# Fitting a minibinder to a Kurthia dehydratase

The binder covers the exposed edge of a β-sheet on a Kurthia dehydratase, along with a neighboring patch of helices and loops. One strand of this 66-residue minibinder pairs with the sheet edge, while a helix runs alongside and reaches the patch. All effects on binding described here, like the structures themselves, are computed rather than measured.

Target sequence: MMVGDTFSAKRIFTRGDVFAFSNITGDFGLLHTMPDSRGRVRVHSLLIASIATKIGGDLNFFSETLDHTFMKAVYTGDEVTCKITITSVTSLDNSFHVEMALIFKNAENETVATGNGSGFIPKNIS

Starting binder: DDLDADVRLEPDEETNTATLSIRVRLKDGADSVSPEERGKVFNEVAAAAILAMAPTIDGFLARNER

Here is the predicted structure of the unmutated complex.
Amino acid sequence: MMVGDTFSAKRIFTRGDVFAFSNITGDFGLLHTMPDSRGRVRVHSLLIASIATKIGGDLNFFSETLDHTFMKAVYTGDEVTCKITITSVTSLDNSFHVEMALIFKNAENETVATGNGSGFIPKNIS
Amino acid sequence: DDLDADVRLEPDEETNTATLSIRVRLKDGADSVSPEERGKVFNEVAAAAILAMAPTIDGFLARNER
């Protein structure tokens, strides 16, 4: 693990994904339940942020701080890519302390969200 | 306990953005806490923030779009 390392994941959210997230959170607002003329609903900003959760899980990342800044709507059927760049690595006895920058982009290469995080990745557990 | 948690939701009308921030840090003078325990507390705080704040984020963004 070193500064400058990048990790990415992408997802297309479906109406079913949005409905599942509404059931988990209780957020059945009209933005997420009333389709537009093309049959699309707005994807919850916090559901978009969940792409980063997959990356964190793959790294065994234990969060200390995280922010997400949301700026542009995403609708069902849009592809979103999350890219995480490692911006700091400090070696500790049993872990790395890591800082990272996150950027979320749609298929038109427009930024829909950004973020910053810090936390710990264990060096070896077994 | 040995950890402090802070959650903020900061809408910004000038940029039409909303920022959700979650921080879980060791209290001054506390014993060290494993990354796993910090992560567990972080996840509990994050889940509560999601449940409380999800509609507010998108409601704010959409209102300022039209």

Each design makes swaps in the template, the best binder so far, and is compared with it.

## Along the helix

What happens with N16W, A54W, D58S and A62Q? Binder D58 hydrogen-bonds to target S45 and forms a salt bridge with target R42. Binder N16 grazes target F70 and M71, A54 grazes target D27 and L46, and A62 touches target L31.

Prediction: Computed binding drops sharply, and no reliable pose emerges. Losing the aspartate's polar network is a plausible cause, though the tryptophans may also crowd the interface.

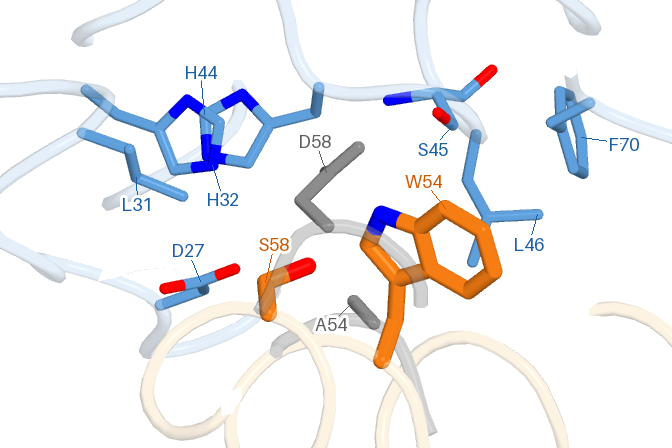
D58S and A54W, overlaid on the template's pose near target D27, S45 and L46, with old side chains gray, new ones orange and target residues blue. Each close-up shows one of several predicted models, with close polar atoms joined by dashes; some don't hold up in repeat predictions, and the text doesn't count them.

How do P35F, I50W and L61N fare? Binder P35 rests against target F62 and F120, I50 against target L46, and L61 against target F70.

Prediction: The design underperforms in silico. Binder F35 additionally reaches target N94, S95 and P122, and W50 stays on target L46, but N61 only skims target F70. Lost nonpolar packing there may outweigh the gains.

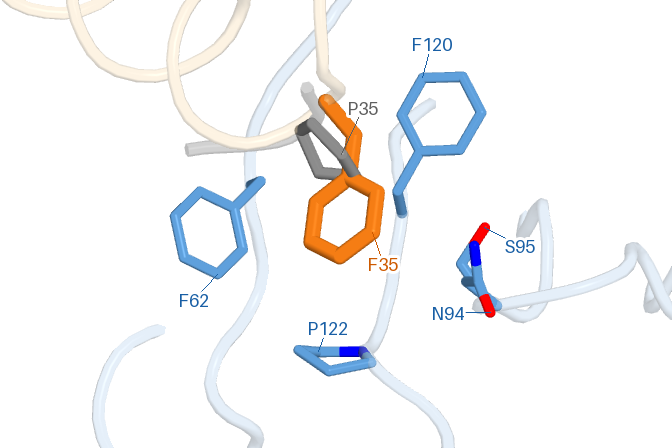
P35F beside target F62, S95, F120 and P122.

What about E36L and D58N? Binder E36 touches target F62, while D58 sits among target H32, R42, H44 and S45, near the like-charged D27.

Prediction: The pair is predicted to impair binding severely, leaving no dependable pose. Asparagine keeps aspartate's shape without its charge, suggesting that the charge matters, although E36L could share the blame.

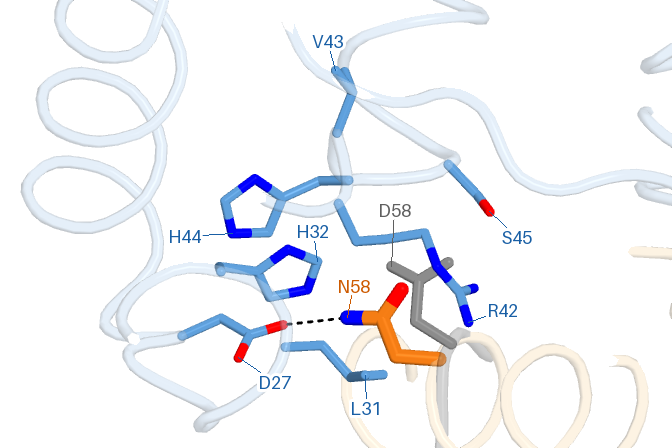
D58N among target D27, H32, R42, H44 and S45.

What follows from A18R and L61Y? Both binder positions meet target F70, A18 through a backbone hydrogen bond and L61 through packing.

Prediction: The modelled interface deteriorates greatly. The backbone bond survives, and binder Y61 spreads over target R42 and F70 through A73, hydrogen-bonding to target S45. Binder D58 loses its salt bridge, perhaps because the tyrosine intrudes on its partners.

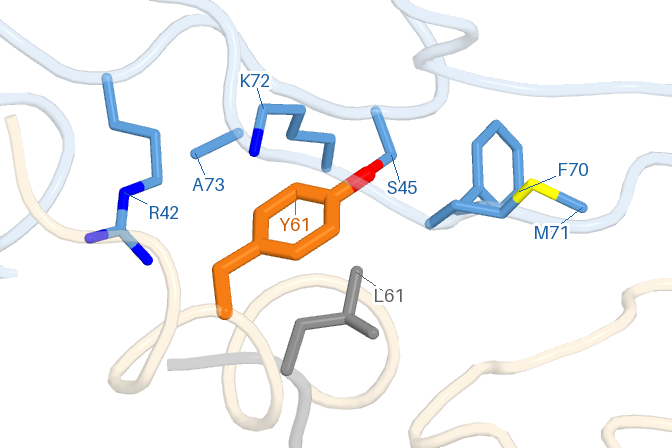
L61Y near target R42, S45 and F70.

What do R38V and P55A do? Binder R38 forms a salt bridge with target E64 and touches target F120; binder P55 lies against target D27.

Prediction: Computed binding goes up, and this becomes the template. Binder V38 touches target E64 without a salt bridge, A55 keeps the D27 contact, and A54 now meets target T25. Removing a proline may relax the helix, but neither swap is tested alone.

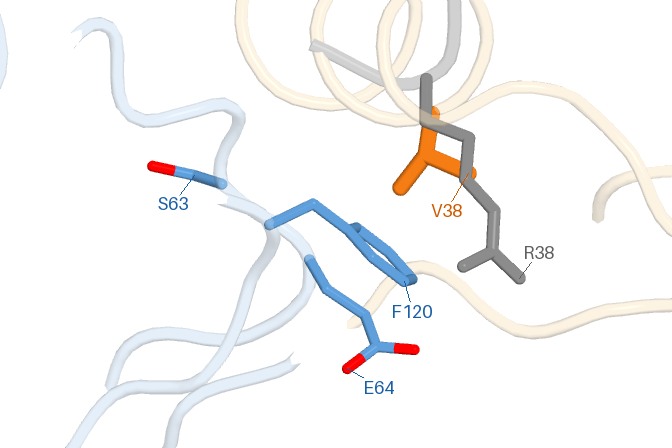
R38V beside target S63, E64 and F120.

How does this template take P35F, V38H and I57F? Binder P35 contacts target F62 and F120, V38 target E64, and I57 target L46 and F70.

Prediction: It is predicted to bind far worse. The new rings retain those contacts and add others, yet binder D58 loses a hydrogen bond to target H32. Extra bulk may shift the helix.

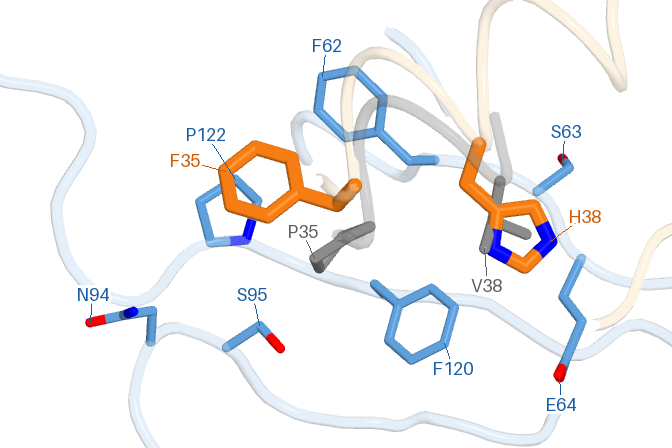
P35F and V38H near target F62, E64 and F120.

## The paired strand and the helix beside it

What results from T19Y, L20P, A54I and I57F? Binder T19 hydrogen-bonds to target T69, and L20 to the backbone of target H68. Binder A54 touches target T25, and I57 target L46 and F70.

Prediction: The design underperforms badly in silico and finds no convincing pose. Proline lacks the amide hydrogen used in strand pairing, making L20P a likely contributor.

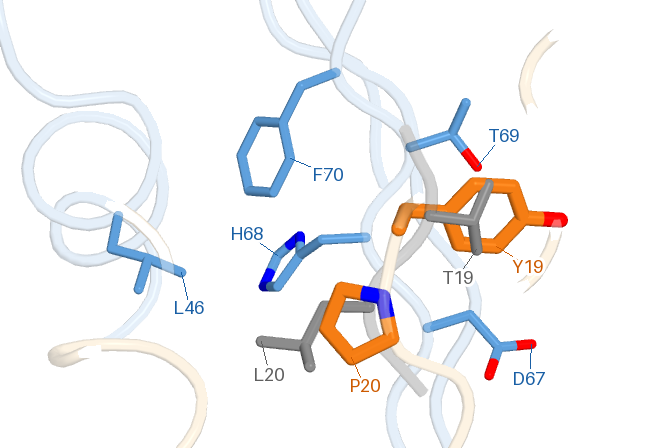
L20P and T19Y, overlaid on the template's pose near target H68 and T69.

## The helix and tail over the target's loops

What is the effect of I50T and E65P? Binder I50 leans on target L46, and E65 forms a salt bridge with target R42.

Prediction: Computed binding goes down. Binder T50 still reaches target L46, but P65 has no lasting contact and D58 loses its bond to target H32. These polar losses may explain the decline.

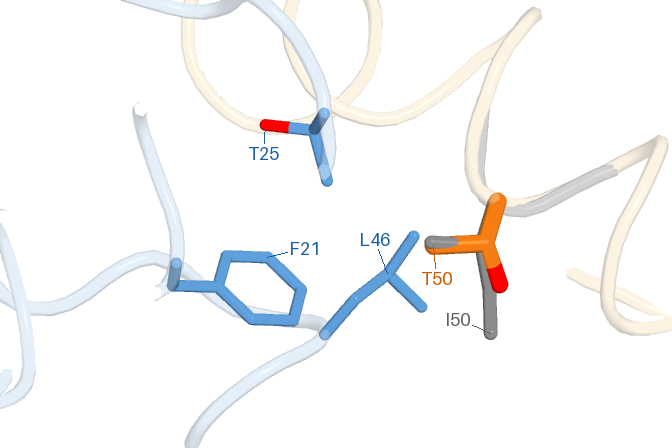
I50T near target F21, T25 and L46.

What about D1S, V38R, A54P and A55P? Binder D1 has no regular partner, while V38, A54 and A55 touch target E64, T25 and D27, respectively.

Prediction: The modelled interface deteriorates markedly. The salt bridge to target E64 returns and both prolines touch target D27, but binder D58 loses packing against target S45. Consecutive prolines probably distort the helix.

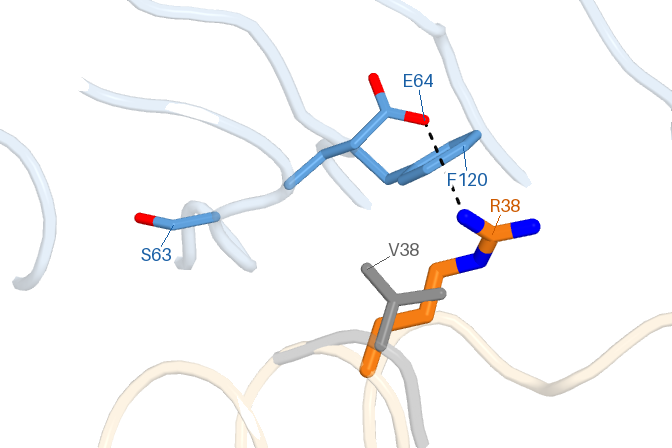
V38R beside target S63, E64 and F120.

How do E36M and L61F compare with the template, where binder E36 touches target F62 and L61 touches target F70?

Prediction: They are predicted to impair binding. Binder M36 keeps its partner and F61 adds target R42, M71 and K72, but binder P35, D58 and A62 lose packing against target F62, S45 and L31, respectively. The ring may nudge the helix out of place.

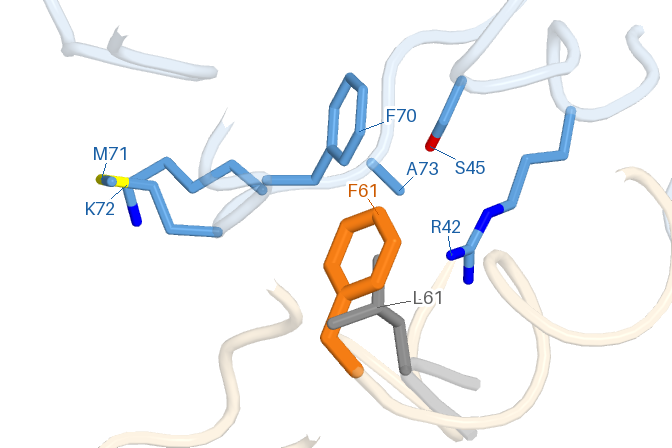
L61F near target R42, F70, M71 and K72.

## Across the sheet edge

What comes of F42Q, A55L and E65D? Binder F42 covers target S63 through L66, A55 touches target D27, and E65 pairs with target R42.

Prediction: Computed binding falls steeply. Binder Q42 reaches only target S63 and E64, L55 stays on target D27, and D65 hardly reaches target R42. Uncovering part of the sheet edge is a plausible cost.

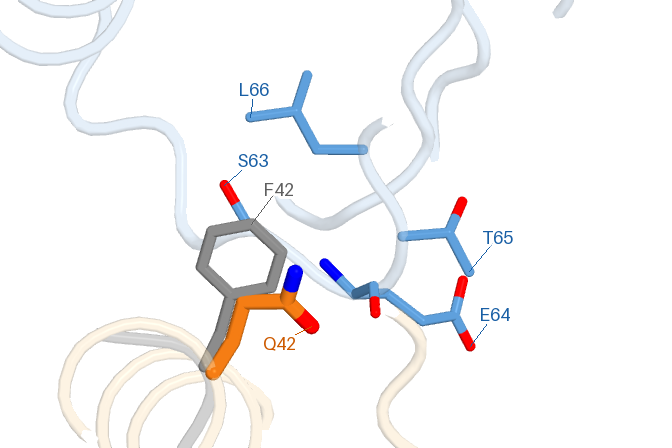
F42Q against target S63, E64, T65 and L66.

And S21N, P35V and A62L? In the template, binder S21 hydrogen-bonds to target D67, P35 meets target F62 and F120, and A62 meets target L31.

Prediction: This design is predicted to bind much worse. Binder N21 touches target D67 without the hydrogen bond, V35 loses target F62, and L62 keeps target L31. Either loss could contribute.

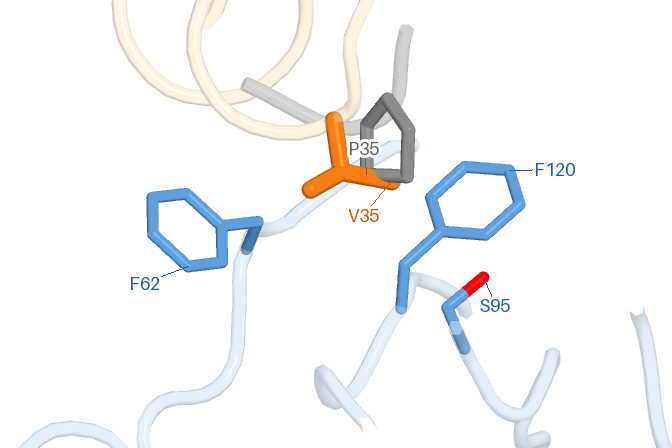
P35V near target F62, S95 and F120.

## The patch around target D27 and L46

What happens with F42D, L51K, I57K and D58A? Binder F42 covers the sheet edge, L51 touches target T25, I57 touches target L46 and F70, and D58 bonds to target H32, R42 and S45.

Prediction: The modelled interface deteriorates drastically, with no trustworthy pose. Putting charges at nonpolar contacts while removing the aspartate probably undermines both packing and hydrogen bonding.

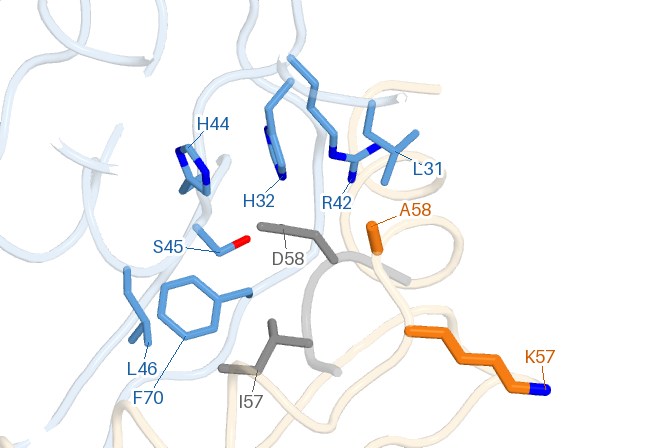
D58A and I57K, overlaid on the template's pose near target H32, S45, L46 and F70.

How do D1S, N16K and A54S fare? Binder D1 makes no consistent contact, N16 brushes target F70 and M71, and A54 rests on target T25.

Prediction: The design outperforms the template in silico and replaces it. Binder S54 hydrogen-bonds to target D27, as does the backbone of binder A55, while contacts at positions 1 and 16 are unchanged. A small hydroxyl suits a nearby carboxylate, so A54S is the likeliest contributor, though it is not isolated.

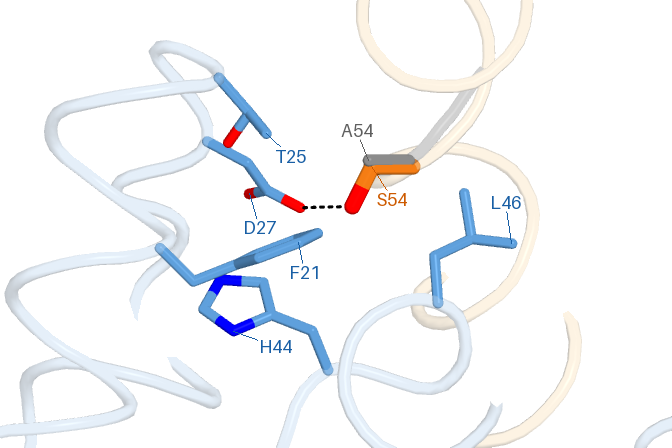
A54S near target T25, D27 and L46.

## From the sheet edge to the tail

What follows from L20I, F42W, L61N and E65D? Binder L20 pairs with the backbone of target H68, F42 covers target S63 through L66, L61 touches target F70, and E65 bridges to target R42.

Prediction: Computed binding plunges, and the binder cannot be placed reliably. Tryptophan may be too large for the sheet edge, and asparagine too polar for target F70.

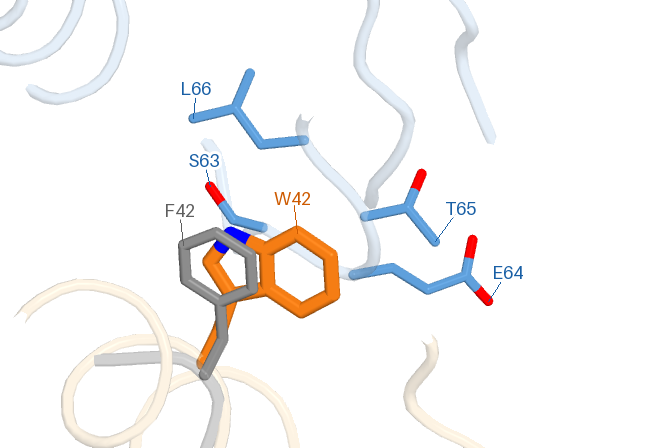
F42W, overlaid on the template's pose against target S63 through L66.

What do E13K, I50T, E65P and R66Q do? Binder I50 touches target L46 and E65 pairs with target R42; binder E13 and R66 have no stable partners.

Prediction: The modelled interface improves, giving a new template. Binder T50 keeps target L46, P65 gives up the salt bridge, Q66 meets target M71, and K13 stays free. I50T and E65P underperform as a pair on the earlier template, so the other swaps or the changed template presumably make the difference. The contacts do not settle which.

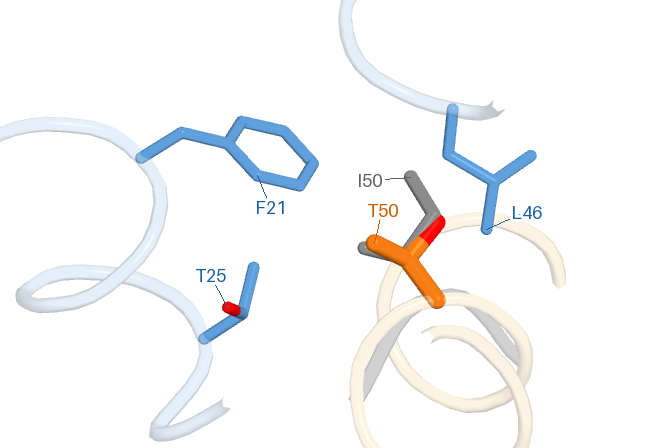
I50T beside target F21, T25 and L46.

What about V24L, F42Q, A55V and L61I? The backbones of binder V24 and A55 bond to target E64 and D27, respectively, while binder F42 covers the sheet edge and L61 touches target F70.

Prediction: The swaps are predicted to impair binding heavily, and no clear pose forms. Losing binder F42 is again a suspect, and β-branched valine and isoleucine may strain the helix.

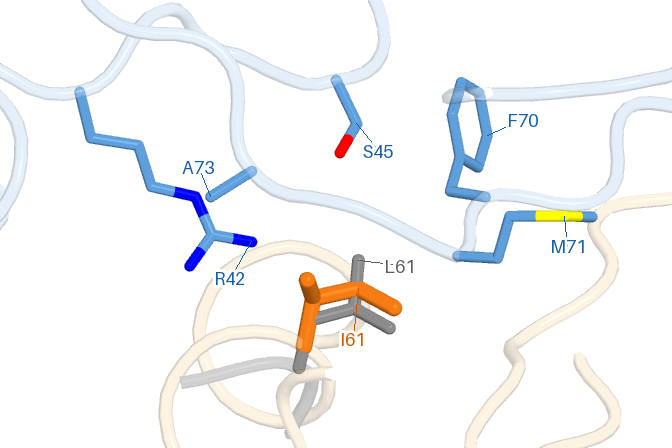
L61I near target R42, S45 and F70.

## The whole interface

The best design carries R38V and P55A, then D1S, N16K and A54S, then E13K, I50T, E65P and R66Q. It is predicted to bind far better than the starting binder, with a confidently modelled interface.

Best binder: SDLDADVRLEPDKETKTATLSIRVRLKDGADSVSPEEVGKVFNEVAAAATLAMSATIDGFLARNPQ

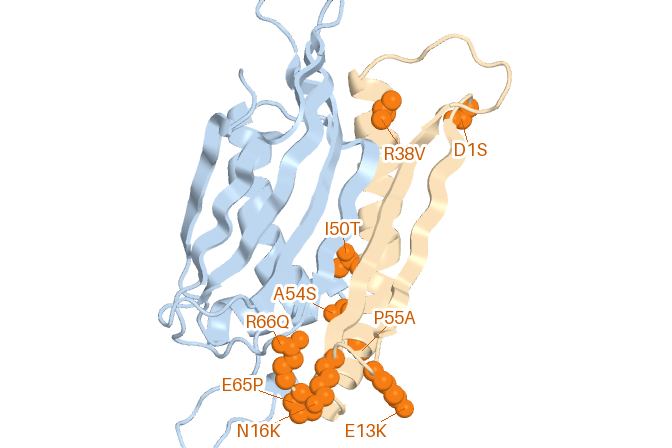
The final complex, with the target pale blue, the binder pale orange and side chains that differ from the start as orange spheres.

The predictions favor a binder strand whose positions 18, 20, 22 and 24 pair with the backbone of target F70, H68, L66 and E64. Binder T19, S21 and R23 add polar contacts with target T69 and D67.

On the helix, they favor proline at 35 against target F62 and F120, phenylalanine at 42 over the sheet edge, and aliphatic side chains at 57 and 61 against target F70. Small residues at 54 and 55 allow hydrogen bonds to target D27, and aspartate at 58 bonds to target H32 and S45. Salt bridges from binder positions 38 and 65 appear dispensable.

Because swaps always come in groups, the cautions are inferences. The predictions disfavor replacing binder F42 or D58, putting proline in the paired strand or mid-helix, and adding aromatic bulk at 35, 57 or 61, even where a larger side chain touches more of the target.